The nanobody covered a surface of the TraR/DksA family transcriptional regulator from Rhodothalassium salexigens made of helices and loops, where charged side chains lay beside hydrophobic ones. All structures and binding effects here were computed, and only experiments could confirm them.

Target sequence: MSRKLDLARFEELLMRMKSEIEADHTASAESRETVELDQSRVGRLSRMDALAAQAMSSAVAERRRTALRRIEAALARIDEGEFGYCLHCGDPIDVRRLDLDPATPLCVTCSRDHDGSSR

Starting nanobody: QVQLQESGGGLVQAGGSLRLSCAASGNISNLNVMGWYRQAPGKEREFVAGIPNGGRTNYADSVKGRFTISRDNAKNTVYLQMNSLKPEDTAVYYCAVKILDLGGDLVETTYWGQGTQVTVSS

This is the structural model for those sequences.
């Protein structure tokens, strides 16, 4: 028998993570919508604060988009029989690592090789 | 930034064979998985076969034993040998390449070919 993972459990976990991010995105979109520059009342420093807040909100949106893409890729790997195997070296990924980050595409060894770029 | 060139589709009688190929070019130096998907009229696209850079193959149950996937890493080309074809195999077959951004957020991106028609007559 090849390696045995509880794929149904990981699929359920990934779907739950996806739903949570989508719910947060809707709430954050409403919050972002209210951020506007009021140039008639504010000075340069207040405008810089508003631009910084808008930049932070945009970065959060991009991180959410990235997380959703990772989750969708992991779900696809389940359907394709690739879930639980490192995309770089092909080795099995430790189940404890998958429990902590079910969307990870890499084993510990390969993840260390680009530590400065990993999430 | 990734181009896929598919070939090899066509019309064949049940029991026959076809060989599909797909060459990838462009920004493909990152780790990837190459594979094939198919979509029959009125159905959702489904996975057929995949082969990661390390060579371990995966197949949908419906094609195991009949289809063989392989790749030539020097040419960045993936092949699908389809034997014992059945009318149920009739579909548009799509090459797919998965690229992992090792320098960024570890996001897997899938690029799709244009599709090639495979028609299996009874």
């Amino acid at each position: 028998m090849s390696r045995k993972l509880d794929l149904a459990r990981f699929e359920e976990l990934l779907m739950r993570m996806k739903s949570e991010i989508e719910a947060d995105h809707t709430a954050s979109a409403e919050s972002r919508e209210t951020v506007e520059l009021d140039q008639s009342r504010v000075g340069r420093l207040s405008r810089m604060d508003a631009l910084a807040a808008q930049a932070m909100s945009s970065a959060v949106a991009e991180r959410r988009r990235t997380a959703l893409r990772r989750i969708e890729a992991a779900l696809a790997r389940i359907d394709e029989g690739e879930f639980g195997y490192c995309l770089h070296c092909g080795d099995p990924i430790d189940v404890r690592r998958l429990d902590l980050d079910p969307a990870t595409p890499l084993c510990v060894t390969c993840s260390r090789d680009h530590d400065g770029s990993s999430r | 930034q990734v181009q896929l060139q598919e070939s090899g589709g066509g019309l064949v009688q049940a029991g026959g064979s076809l060989r599909l190929s797909c060459a990838a070019s462009g920004n493909i130096s990152n780790l990837n998985v190459m594979g094939w998907y198919r979509q029959a009229p009125g159905k959702e696209r489904e996975f057929v076969a995949g082969i990661p850079n390390g060579g371990r193959t995966n197949y949908a149950d419906s094609v195991k034993g009949r289809f063989t996937i392989s790749r030539d890493n020097a040419k960045n080309t993936v092949y699908l040998q389809m034997n014992s074809l059945k009318p149920e195999d009739t579909a548009v077959y799509y090459c797919a390449v998965k690229i992992l951004d090792l320098g960024g957020d570890l996001v897997e991106t899938t690029y799709w070919g244009q599709g090639t028609q495979v028609t299996v007559s009874s």

Numbering ran sequentially along each chain rather than by an antibody scheme. All mutations were in the binder.

## Variant 1: positions 33 and 100

In p.Val33Arg/p.Leu100Val, the original CDR1 valine had only grazed target Leu87, while the CDR3 leucine rested on target Pro105 and Leu106. The pair was predicted to be beneficial and became the best design so far. Arg33 formed a salt bridge with target Glu82, Val100 touched target Pro105, and both met target Leu87. Charge pairing or better hydrophobic coverage may have helped, but their contributions could not be separated.

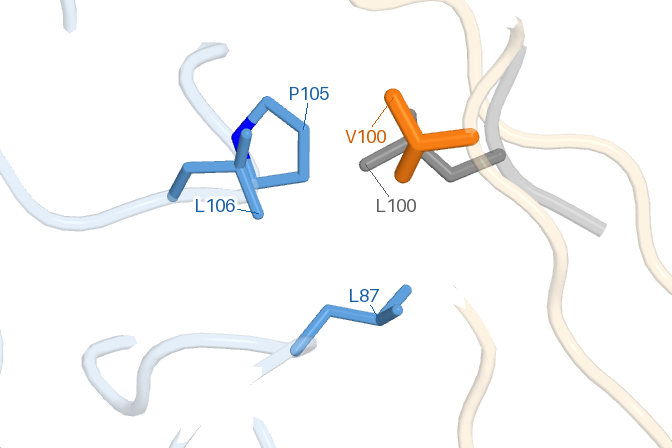
The p.Leu100Val site with target Leu87, Pro105 and Leu106, showing the old side chain in gray, the new in orange and target residues in blue. In every panel, a dashed line is a polar contact in that particular model; only those that persist from model to model count as bonds in the text.

## Variant 2: position 105

CDR3 Asp105, changed by p.Asp105Thr, had touched target Thr66 and made a backbone hydrogen bond to target Arg70. The mutation was predicted to be neutral and was not kept. Threonine lost that bond but still met target Thr66, suggesting that the negative charge was dispensable.

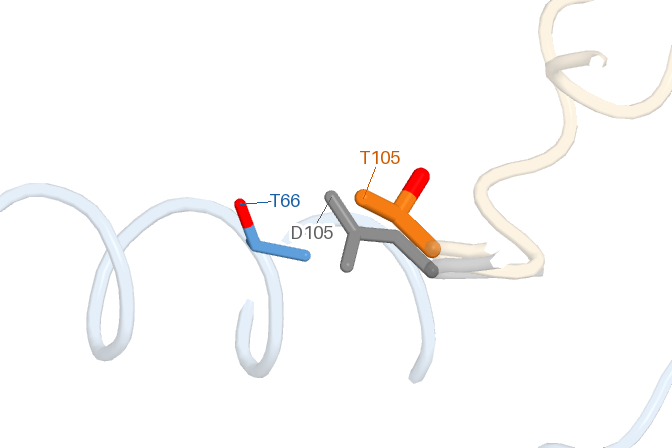
The p.Asp105Thr site beside target Thr66.

## Variant 3: positions 31 and 108

Before p.Leu31Thr/p.Glu108Trp, CDR1 Leu31 lay against target His88 and His114. CDR3 Glu108 touched target Ala73 and Leu87 and formed a salt bridge with target Arg77. The modelled interaction got weaker, and the pair was discarded. Thr31 had no stable partner, while Trp108 met target Leu87 and Pro105 but could not replace the salt bridge. Either loss might have been responsible.

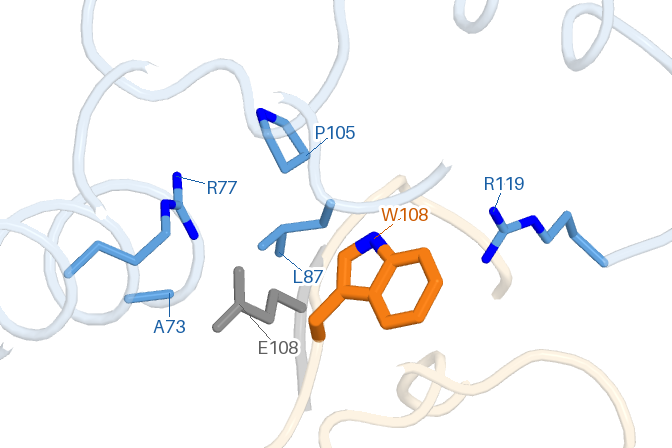
The p.Glu108Trp site among target Ala73, Arg77, Leu87 and Pro105.

## Variant 4: positions 33 and 56

The pair p.Arg33Pro/p.Arg56Leu removed two arginines. Arg33 had engaged target Glu82 and Leu87, and CDR2 Arg56 had a backbone hydrogen bond with target Cys89, contact with target Gly90 and a salt bridge with target Asp91. Affinity was expected to stay about the same, so the design stood. Pro33 still touched target Leu87 and Leu56 made little contact. The binder shifted, and new framework contacts with target Glu80 perhaps offset the lost bridges.

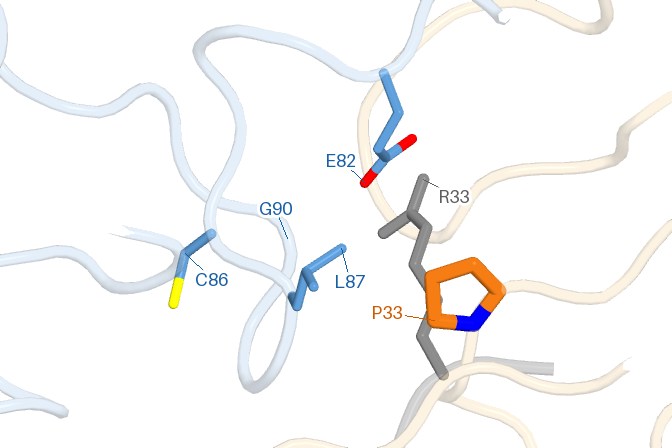
The p.Arg33Pro site with target Glu82, Cys86, Leu87 and Gly90.

## Variant 5: position 56

On its own, p.Arg56Ser shortened the residue that had engaged target Cys89, Gly90 and Asp91. This was predicted to be harmless, though it was not adopted. Serine only brushed target Cys89, but binder Gly54 gained a backbone hydrogen bond with target His88 and the framework engaged target Glu80. The bridge to target Asp91 appeared replaceable.

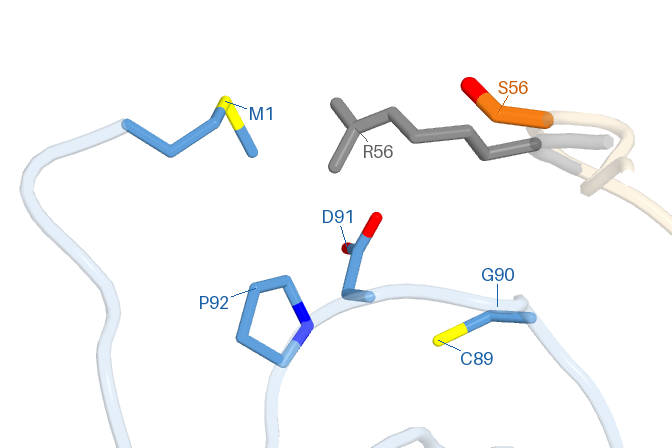
The p.Arg56Ser site near target Cys89, Gly90 and Asp91.

## Variant 6: positions 54 and 108

In p.Gly54Leu/p.Glu108Trp, the CDR2 glycine had scarcely reached target His88 and Cys89, whereas the glutamate had paired with target Arg77. The combination was expected to reduce affinity and was dropped. Leu54 added no firm contact, and Trp108 again lay on target Leu87 and Pro105 while binder Val100 lost touch with that proline. Crowding and the missing salt bridge were plausible causes.

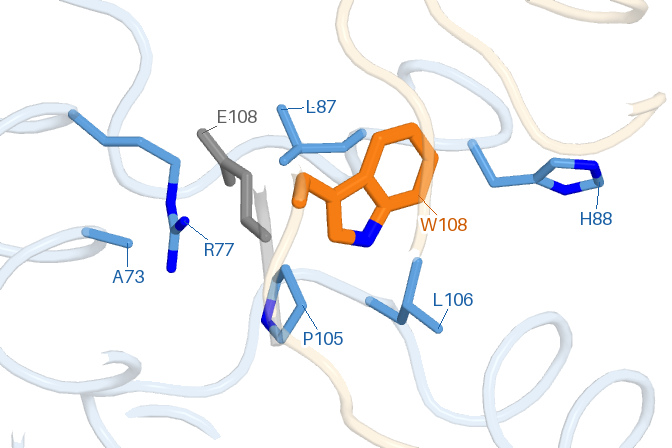
The p.Glu108Trp site with target Arg77, Leu87, His88 and Pro105.

## Variant 7: positions 98 and 108

CDR3 Lys98 had bridged to target Glu80 and Glu82 and touched target Leu87 before p.Lys98Arg/p.Glu108Leu, which also replaced the partner of target Arg77. The result was predicted to be deleterious and was set aside. Arg98 preserved the lysine's contacts, and Leu108 still met target Ala73 and Leu87. The lost bridge to target Arg77 was the likelier cause, though it was not tested alone.

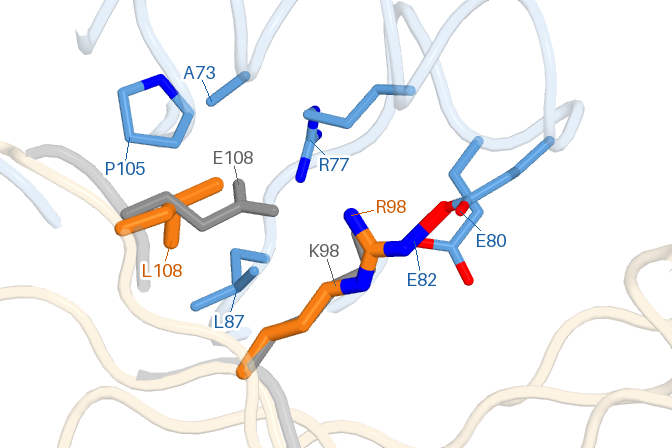
The p.Lys98Arg/p.Glu108Leu sites with target Ala73, Arg77, Glu80, Glu82 and Leu87.

## Variant 8: positions 56 and 106

With p.Arg56Met/p.Leu106Val, one mutation replaced the partner of target Asp91. The other shortened a CDR3 leucine that touched target Pro105 and Leu106 and bonded through its backbone to target Arg70. Together they were predicted to be harmful and were not retained. Met56 only skimmed target Tyr85. Val106 kept the hydrophobic contacts, but both it and binder Asp105 lost backbone bonds to target Arg70, possibly loosening CDR3.

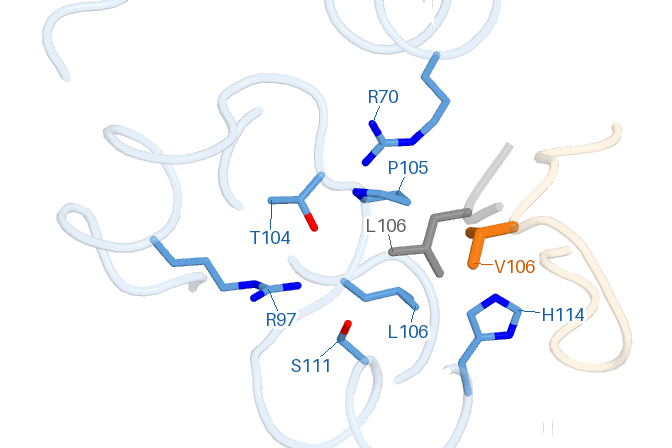
The p.Leu106Val site with target Arg70, Pro105, Leu106 and His114.

## Variant 9: position 54

The mutation p.Gly54Phe placed a ring where glycine had hardly met target His88 and Cys89. Modelled binding was essentially unchanged, and glycine stayed. Phenylalanine settled against target His88, so there seemed to be room for bulk but little reward for it.

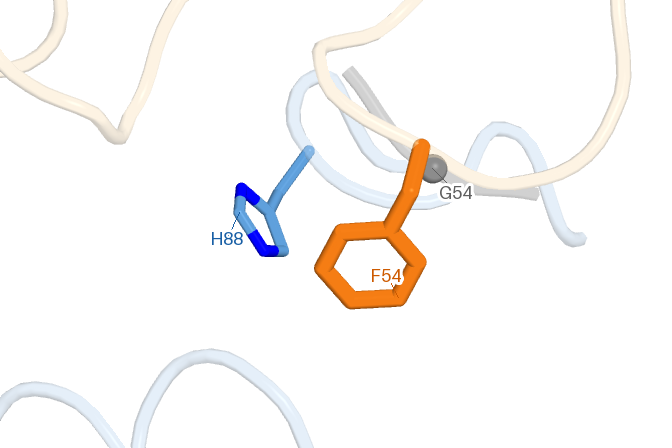
The p.Gly54Phe site beside target His88.

## Variant 10: position 55

CDR2 Gly55 had only glancing contact with target Cys89 before p.Gly55Lys. The modelled interaction got stronger, making this the best design so far. Lysine itself merely grazed target Cys89 and Asp91, while framework Tyr37 and Phe47 engaged target Glu80. Attraction to the acidic surroundings may have helped, but direct contacts did not explain the gain.

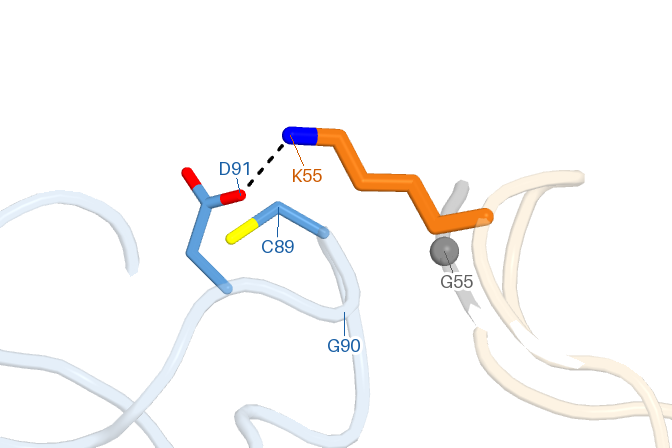
The p.Gly55Lys site near target Cys89, Gly90 and Asp91, with the old binder laid onto the new pose.

## Variant 11: position 106

Next, p.Leu106Asp put a charge in place of the binder leucine resting on target Pro105. The prediction was neutral, and leucine remained. Aspartate touched the same proline, suggesting that this contact did not require a hydrophobic side chain.

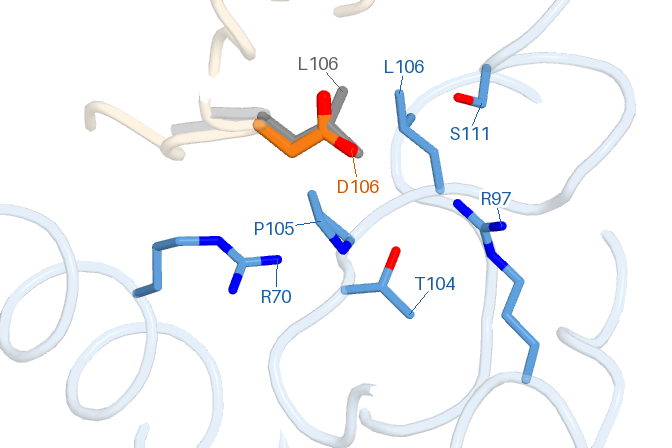
The p.Leu106Asp site with target Arg70, Arg97, Pro105 and Leu106.

## Variant 12: position 102

CDR3 Leu102 had leaned on target His114 until p.Leu102Arg. The mutation was expected to enhance affinity and joined the best design so far. Arginine kept that contact and added a backbone hydrogen bond to the histidine. Elsewhere, binder Arg56 and Asn58 engaged target Glu82, and binder Lys98 lost its bridge to target Glu80. A positive charge near target Asp113 and Asp115 may have been favorable, although no salt bridge formed there.

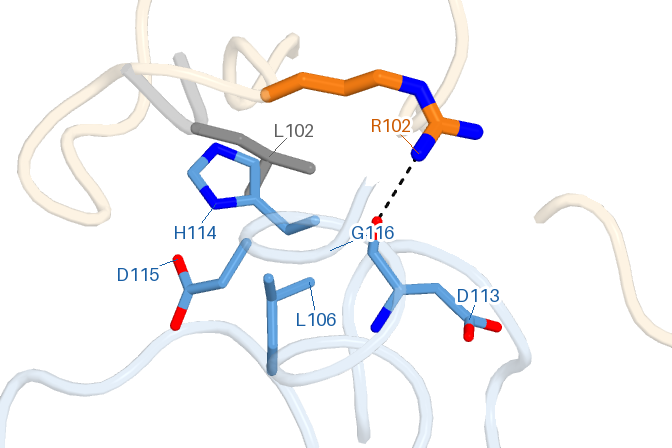
The p.Leu102Arg site with target Asp113, His114 and Asp115.

## Variant 13: position 53

The mutation p.Asn53Asp altered a CDR2 residue that lay against target His88 and shared a backbone hydrogen bond with it. It was predicted to be harmful and was rejected. Both contacts survived, though binder Arg56 lost a hydrogen bond to the backbone of target Gly81. Added negative charge may have suited this acidic region poorly.

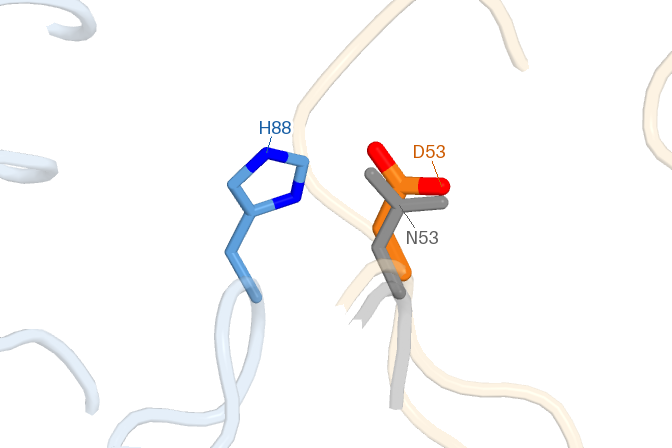
The p.Asn53Asp site beside target His88.

## Variant 14: position 58

Before p.Asn58Ser, CDR2 Asn58 had hydrogen-bonded to the backbone of target Glu80 and both bonded to and rested on target Glu82. Modelled binding weakened, so asparagine stayed. Serine retained only the hydrogen bond to target Glu82 and was probably too short to span both residues.

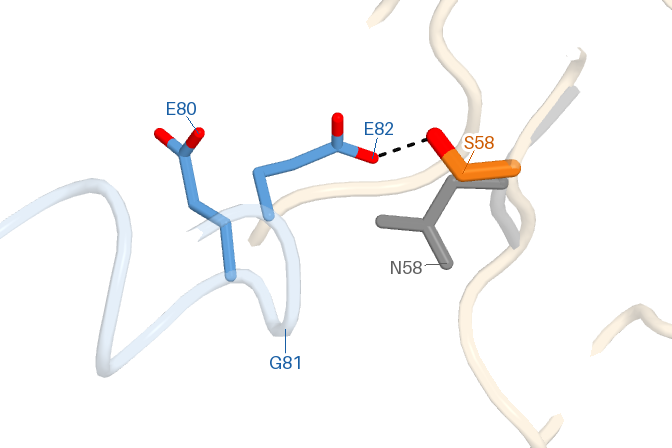
The p.Asn58Ser site with target Glu80, Gly81 and Glu82.

## Variant 15: positions 98 and 108

The pair p.Lys98Ile/p.Glu108Gln removed two charges. Lys98 by now only brushed target Glu80 and Leu87, while Glu108 still bridged to target Arg77. The changes were predicted to be deleterious and were left behind. Ile98 hardly touched target Leu87. Gln108 kept target Ala73, lost target Leu87 and offered target Arg77 only a hydrogen bond. Either missing charge could have mattered.

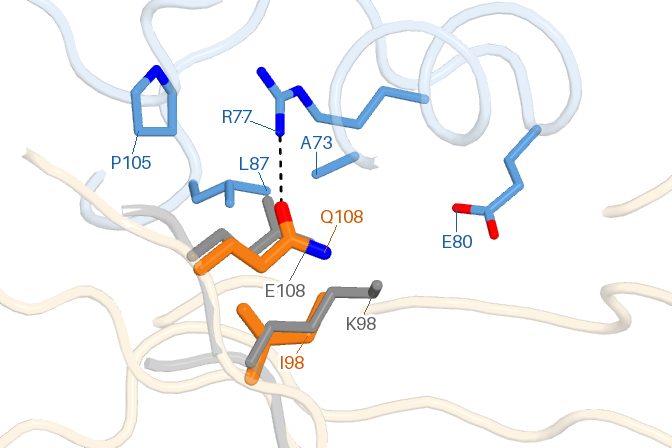
The p.Glu108Gln/p.Lys98Ile sites with target Ala73, Arg77, Glu80 and Leu87.

## Variant 16: position 98

Alone, p.Lys98Thr replaced the lysine lying loosely by target Glu80 and Leu87. This was expected to reduce affinity, and lysine was retained. Threonine made firmer contact with target Leu87, but binder Leu106 and Val107 lost their hold on target Arg70. The lysine may have contributed through longer-range attraction or by supporting CDR3.

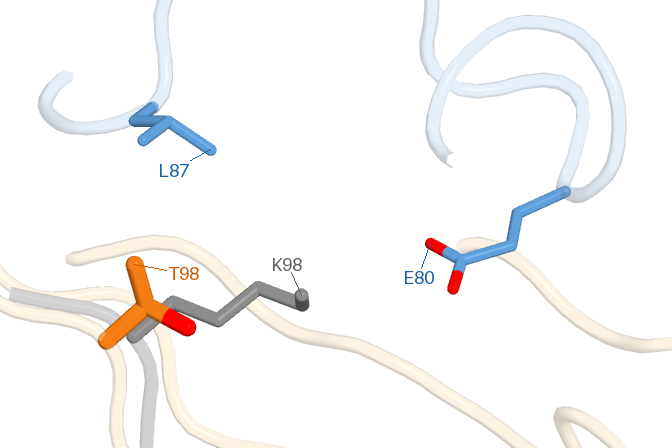
The p.Lys98Thr site with target Glu80 and Leu87.

## What the predictions favored

The best design overall was variant 12, carrying p.Val33Arg/p.Gly55Lys/p.Leu100Val/p.Leu102Arg. Its interface was modelled with confidence, and its predicted binding was far better than at the start.

Final nanobody: QVQLQESGGGLVQAGGSLRLSCAASGNISNLNRMGWYRQAPGKEREFVAGIPNGKRTNYADSVKGRFTISRDNAKNTVYLQMNSLKPEDTAVYYCAVKIVDRGGDLVETTYWGQGTQVTVSS

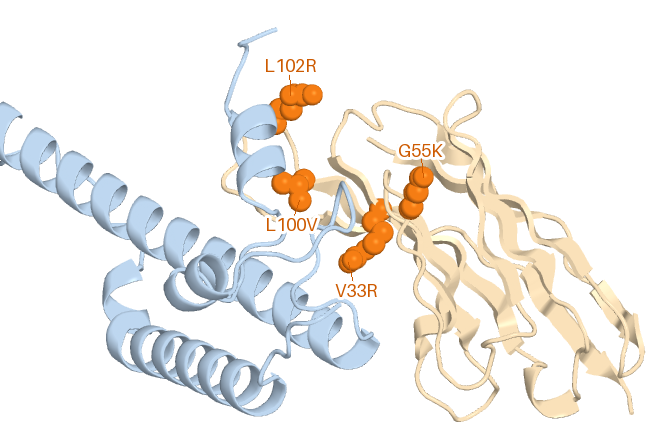
The whole final complex, with the target pale blue, the binder pale orange and side chains differing from the start as orange spheres.

The predictions favored basic and hydrogen-bonding side chains around target Glu80 and Glu82, supplied by binder Arg33, Arg56, Lys98, Asn58 and Tyr37, although the two arginines were replaceable in an earlier pose. They also favored lysine at binder position 55 and arginine at 102, against target His114. Binder Val100 and Leu31 provided hydrophobic cover for target Leu87, Pro105 and His88, while the CDR3 backbone held target Arg70.

Binder Glu108 paired with target Arg77, and every variant replacing it had weaker predicted binding, though always alongside another mutation. The predictions also argued against aspartate at binder position 53, serine at 58 and threonine at 98. Single changes at binder positions 54, 105 and 106 were tolerated without gain.